A minibinder for the Hoeflea ASCH domain-containing protein

A tyrosine on a proline-flanked loop was the landmark of this site on the target, an ASCH domain-containing protein from Hoeflea. Nearby lay an acidic helical stretch and a group of strands.

Target sequence: MESGVTLTLQQALERYPGAQTYRPGDSEQLNRVIIDLMRAGRKTATCATPDEFEDDPESYPEVGRIDIALDWNGDPALATRTLSLETISYTQMDDSRIAAQGEFVDLEDWRKGYGAYYQRQGSFDPDMVFIYERFEVVDDFAAGEPA

Starting binder sequence: SLEEIVKGMTPEEIRELFGEIARKEAKEFFKAIREAKEAGDEERVEELRAAFRQFQKDLHKLLIKYLKQQ

The 70-residue binder met this surface with its second and third helices. All structures and binding effects were computed, not measured. Each variant was built on the working design, the best one up to that point. Replacements were always in the binder, and the residues they touched were the target's.

1. The first variant combined Phe30Ile, Lys37Gln and Ile64Thr. Phe30 had rested against target Phe53, Glu54 and Pro57, Lys37 had paired with Glu54 and Asp55, and Ile64 had touched Gln92. Taken together, the replacements were predicted to disfavor binding strongly. No reliable complex emerged, and no single change could be blamed.

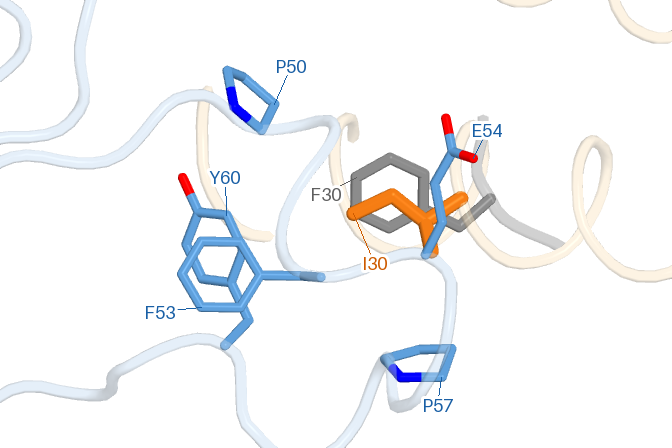
Phe30Ile beside target Phe53, Glu54 and Pro57, with the old side chain gray, the new one orange and the target's residues blue. These views use one predicted model apiece and draw its polar contacts as dashes; the description keeps to bonds found in a majority of the models.

2. Lys57Gln neutralized a helix 3 lysine that formed a salt bridge with target Asp125 and leaned on Asp127. In its presence, predicted binding appeared unaffected, and the lysine stayed. Glutamine still touched Asp127 and hydrogen-bonded to Asp125, suggesting that the charge was dispensable.

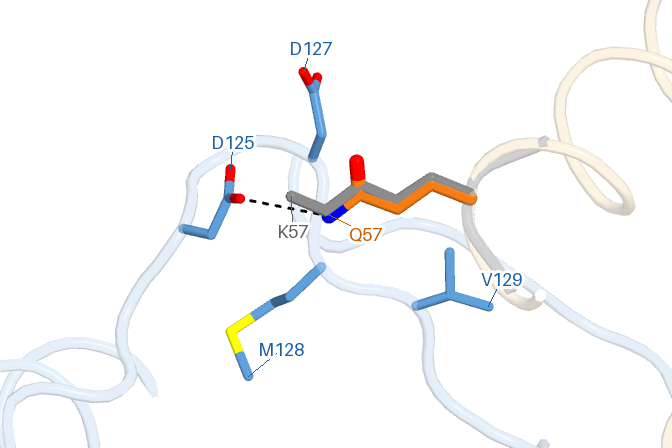
Lys57Gln with target Asp125 and Asp127.

3. Arg49Ser shortened the helix 3 residue that paired with target Glu54. This variant was predicted to bind the target far worse. It could not be placed with confidence, plausibly because serine has neither the charge nor the reach for that salt bridge.

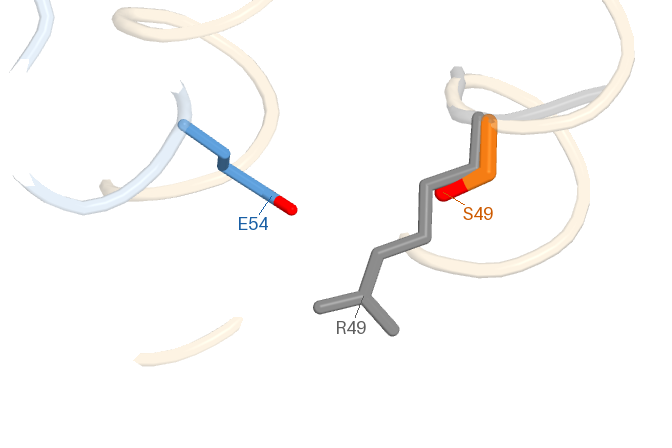
Arg49Ser with target Glu54.

4. His60Gln changed the helix 3 residue that lay against target Thr87, Ile88 and Val129 and hydrogen-bonded to Thr87, Gln92 and the Ser89 backbone. By the prediction it probably improved binding, and it entered the working design. Glutamine kept the packing and side-chain bonds but exchanged the Ser89 backbone for that of Thr87. Its flexible amide may have met these polar groups more comfortably than a rigid ring.

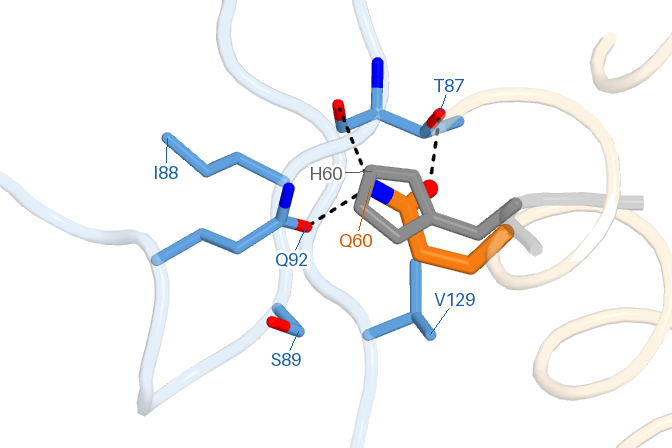
His60Gln among target Thr87, Ser89, Gln92 and Val129.

5. Phe30Trp enlarged the helix 2 ring lying on target Phe53, Glu54 and Pro57. Taken on its own, it appeared to disfavor modelled binding heavily. No dependable pose was found. The larger indole may not have fitted a surface that accommodated a phenyl ring.

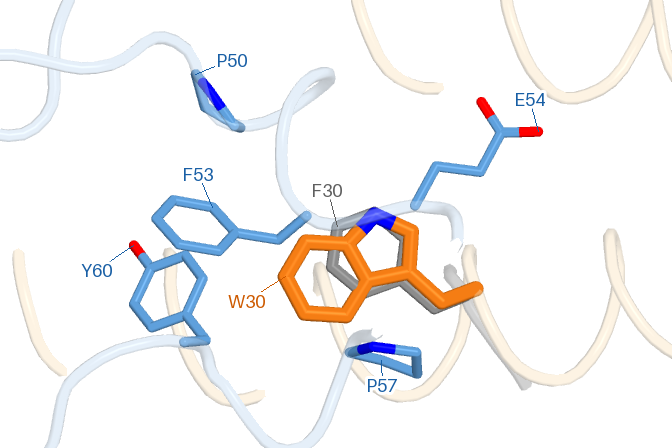
Phe30Trp against target Phe53, Glu54 and Pro57.

6. Lys31Ala, Gln56Leu and Lys57Ile came together. Lys31 had no lasting partner, Gln56 touched target Pro50 and Val129 and hydrogen-bonded to Asp51, and Lys57 engaged Asp125 and Asp127. In their presence, predicted binding was greatly diminished. The binder shifted, with Leu56 on Pro50 and Thr87, Ile57 on Val129 and Ala31 still free. Binder Gln60 lost its bonds to the Thr87 and Gln92 side chains, so the loss of several polar anchors may have been the cause.

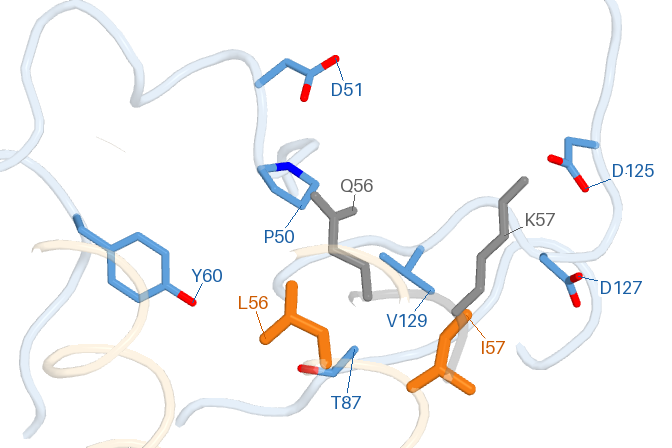
Gln56Leu and Lys57Ile near target Pro50, Asp51, Asp125 and Val129.

7. Gln60Asn removed one methylene from the side chain spanning target Thr87, Ile88, Gln92 and Val129. The variant was expected to bind far worse. Asparagine retained the Gln92 hydrogen bond and the Val129 contact but lost Thr87 and Ile88. The same amide on a shorter stem apparently could not reach that strand.

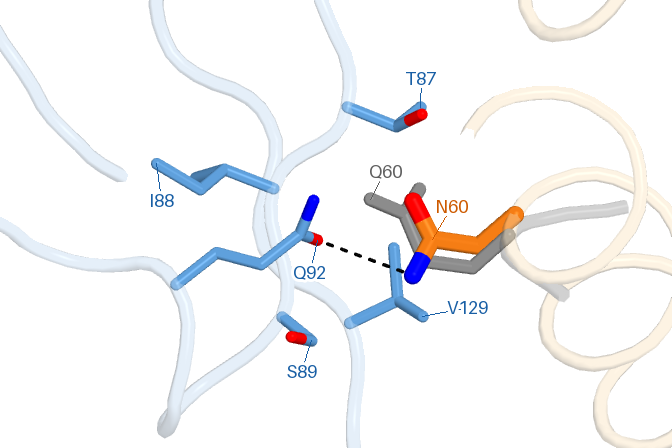
Gln60Asn with target Thr87, Ile88, Gln92 and Val129.

8. Gln56Tyr put a ring where glutamine had touched target Pro50 and Val129 and bonded to Asp51. It probably made no difference to computed binding and was not kept. Tyrosine preserved the packing, added Thr87 and hydrogen-bonded to target Tyr60 instead, which binder Phe30 now also touched. The gains seem to have roughly offset the lost bond.

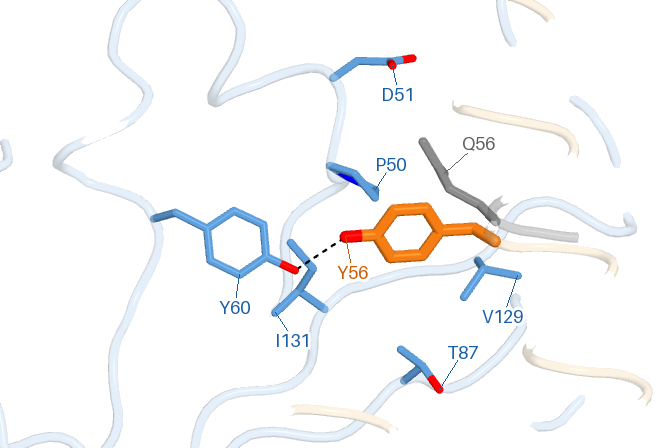
Gln56Tyr among target Pro50, Asp51, Tyr60 and Thr87.

9. Arg49His placed an imidazole where arginine had bridged to target Glu54. On its own, it was predicted to disfavor binding strongly. The model gave no trustworthy arrangement. Histidine is shorter and mostly uncharged at neutral pH, so it was presumably a poor partner for the carboxylate.

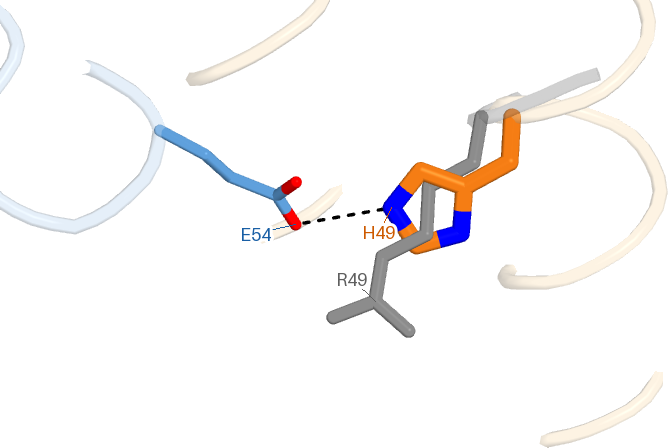
Arg49His with target Glu54.

10. Arg49Val replaced the same partner of target Glu54 with a small, branched hydrophobe. In its presence, modelled binding was sharply diminished. Again the docking was uncertain, and serine, histidine and valine together pointed to a need for a long, positive side chain.

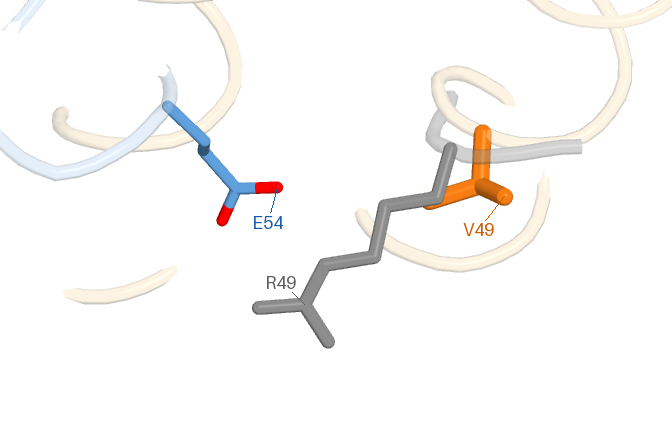
Arg49Val near target Glu54, with the variant laid onto the earlier design's pose.

11. Arg15His, Ala26Phe and Gln60Asp altered both contact helices. Arg15 had paired with target Glu86 close to Arg97, Ala26 had touched target Tyr60, and binder Gln60 had bonded to Thr87 and Gln92. The variant was predicted to bind far worse, with no convincing pose. Aspartate shares asparagine's short reach, which made it a suspect, but either companion could have contributed.

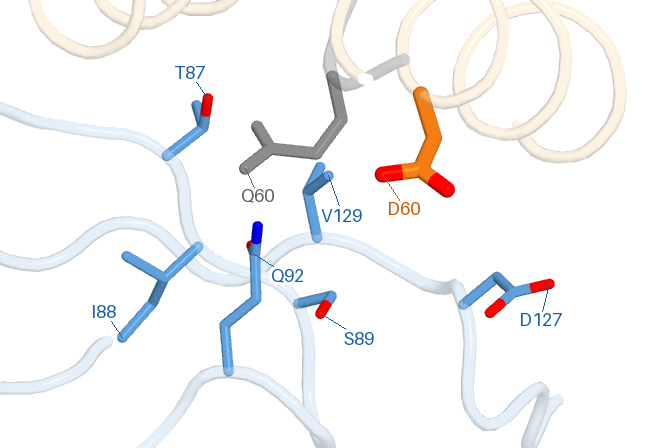
Gln60Asp with target Thr87, Gln92, Asp127 and Val129.

12. Phe52His put a more polar ring at the helix 3 position resting on target Pro50. It probably left predicted binding unchanged, and phenylalanine was retained. Histidine only grazed Pro50, while binder Arg23 picked up target Leu85. Either the proline contact mattered little or the new one compensated.

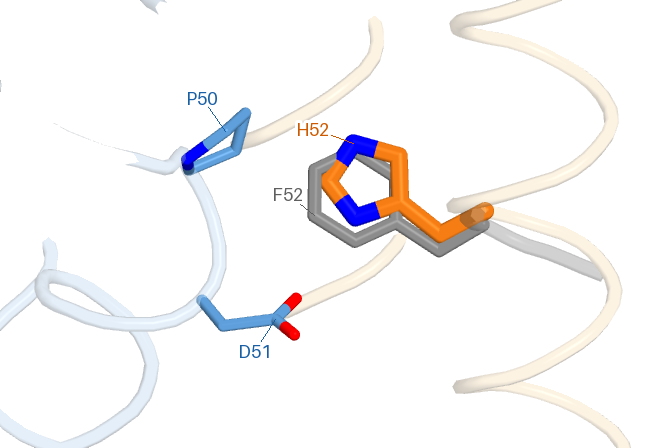
Phe52His beside target Pro50 and Asp51.

13. Ala22Trp added bulk to helix 2 where alanine just brushed target Tyr60 and Thr87. Taken alone, it appeared to disfavor computed binding severely. The binder found no well-defined position, perhaps because the indole exceeded the space available.

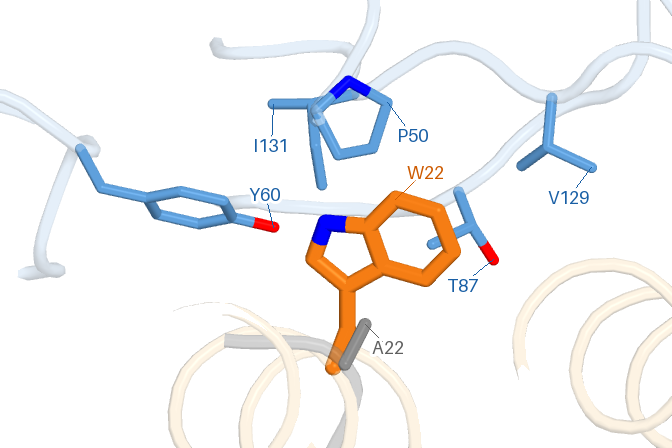
Ala22Trp near target Pro50, Tyr60, Thr87 and Ile131, superposed on the earlier design's pose.

14. Ala22Val, Lys27Phe and Lys57Ile were combined. Ala22 had skimmed target Tyr60 and Thr87, Lys27 had lightly met Pro57, Glu58 and Tyr60, and Lys57 had engaged Asp125 and Asp127. In their presence, predicted binding was enhanced, and all three joined the working design. Val22 nestled against Pro50, Thr87 and Ile131, Phe27 lay on Pro57 and Tyr60, and Ile57 kept only Asp127. Binder Arg23 gained a hydrogen bond to the target's Pro61 backbone, though it also neared the like-charged Arg65. Fuller nonpolar packing was a likely reason, but no replacement was tested alone.

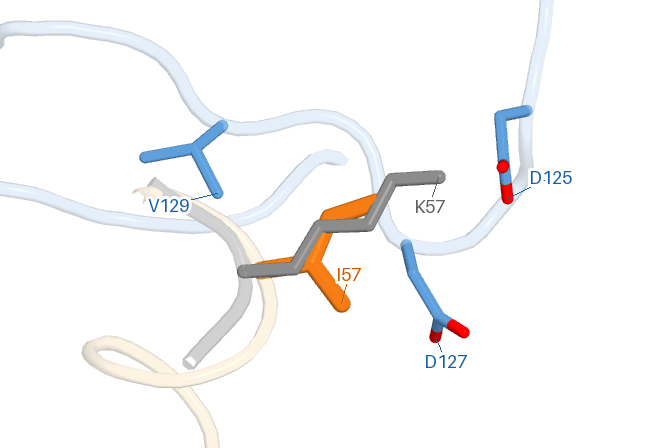
Lys57Ile with target Asp125, Asp127 and Val129.

15. Phe18Val trimmed a helix 2 ring that scarcely reached target Thr87. The variant was predicted to bind worse. Yet valine packed against Thr87, binder Lys61 gained a salt bridge to target Asp127, and binder Arg23 was no longer close to target Arg65. These contacts did not explain the decline.

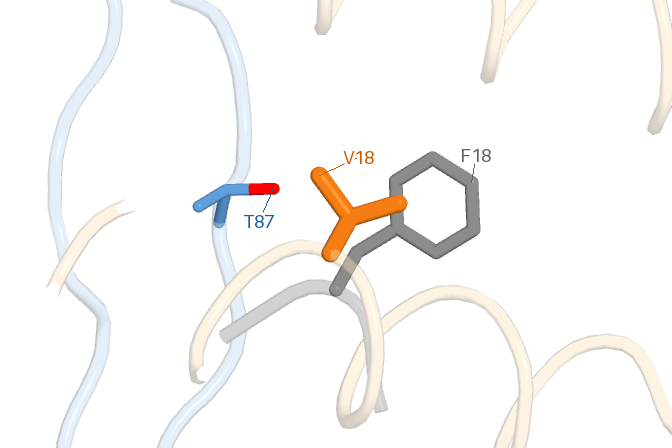
Phe18Val beside target Thr87.

16. Glu12Thr, Arg15Lys and Arg23Trp all fell on helix 2. Glu12 had no persistent contact, Arg15 lay on target Glu86 near Arg97, and Arg23 touched Tyr60, bonded to the Pro61 backbone and paired with Glu62. The set probably impaired modelled binding greatly. Thr12 stayed free and Lys15 paired with Glu86, while Trp23 lay on Pro57 and Tyr60 without arginine's polar links. Binder Phe27 lost target Tyr60, so the two rings may have competed, although the replacements were not separated.

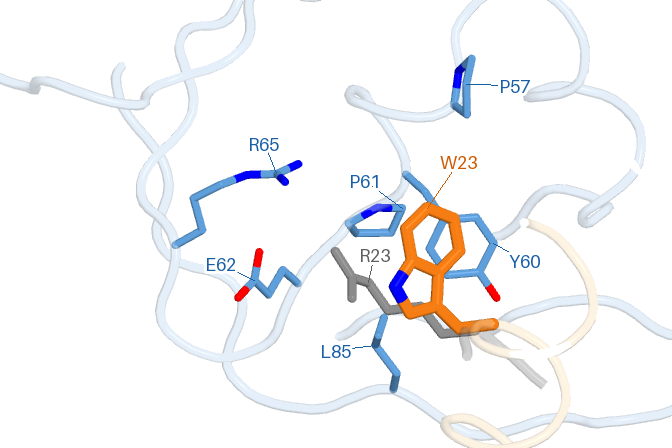
Arg23Trp with target Pro57, Tyr60, Pro61 and Glu62.

17. Ala26Lys, Phe30Tyr and Gln60Asn came next. Ala26 had faced target Tyr60, Phe30 had covered Phe53, Glu54 and Pro57, and binder Gln60 had bonded to Thr87 and Gln92. Together they were predicted to disfavor binding strongly. No credible complex was obtained. Asparagine had already been costly alone, and the larger residues at 26 and 30 may have added crowding.

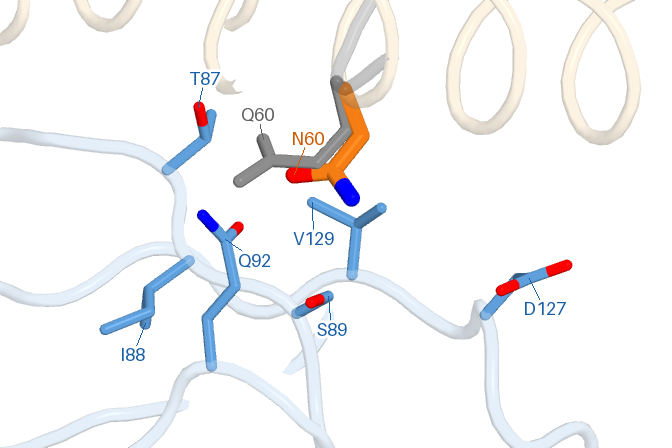
Gln60Asn near target Thr87, Gln92 and Val129, overlaid on the earlier design's pose.

18. Phe18Ser, Phe27Trp and Phe52Arg exchanged three phenyl rings. Phe18 had grazed target Thr87, Phe27 had covered Pro57 and Tyr60, and Phe52 had touched Pro50 and Asp51. In their presence, computed binding was much diminished. The pose was too uncertain to interpret, though disrupted hydrophobic packing was a plausible cause.

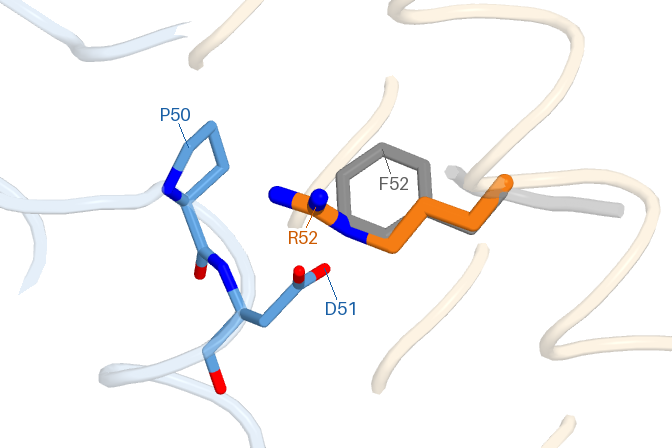
Phe52Arg near target Pro50 and Asp51, placed on the earlier design's pose.

The best design was variant 14, which carried Ala22Val, Lys27Phe, Lys57Ile and His60Gln. It had a confidently modelled interface and was predicted to bind far better than the starting binder.

Final sequence: SLEEIVKGMTPEEIRELFGEIVRKEAFEFFKAIREAKEAGDEERVEELRAAFRQFQIDLQKLLIKYLKQQ

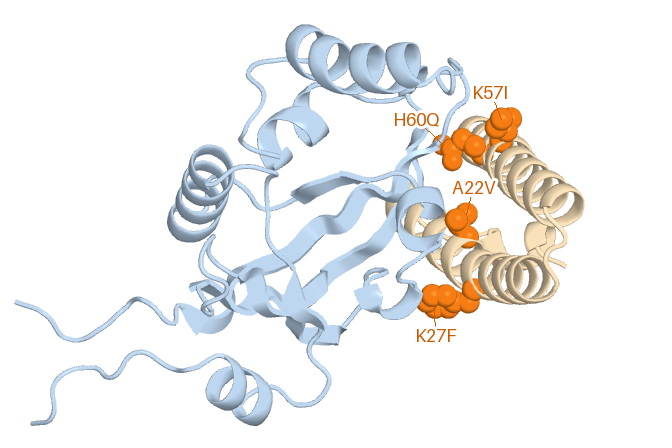
The final complex, with the target pale blue, the binder pale orange and the side chains that differ from the start as orange spheres.

On helix 3, the predictions favored long polar side chains: arginine at binder position 49 to pair with target Glu54, and glutamine at 60 to reach both Thr87 and Gln92. On helix 2, they favored phenylalanine at 30 against target Phe53, Glu54 and Pro57. Valine at 22 and phenylalanine at 27 were favored as a set with isoleucine at 57. The best design also kept binder Phe18 and the salt bridges from Arg23 and Lys37, although those two charged residues were only ever replaced alongside others.

Binder positions 52, 56 and 57 were more forgiving, accepting histidine, tyrosine and glutamine respectively with little predicted change. The things to avoid were shorter, neutral residues at 49, asparagine at 60, valine at 18 and tryptophan at 22 or 30. Overall, the predictions favored moderately sized hydrophobes around the target's prolines and Tyr60, held in place by polar side chains long enough to reach their partners.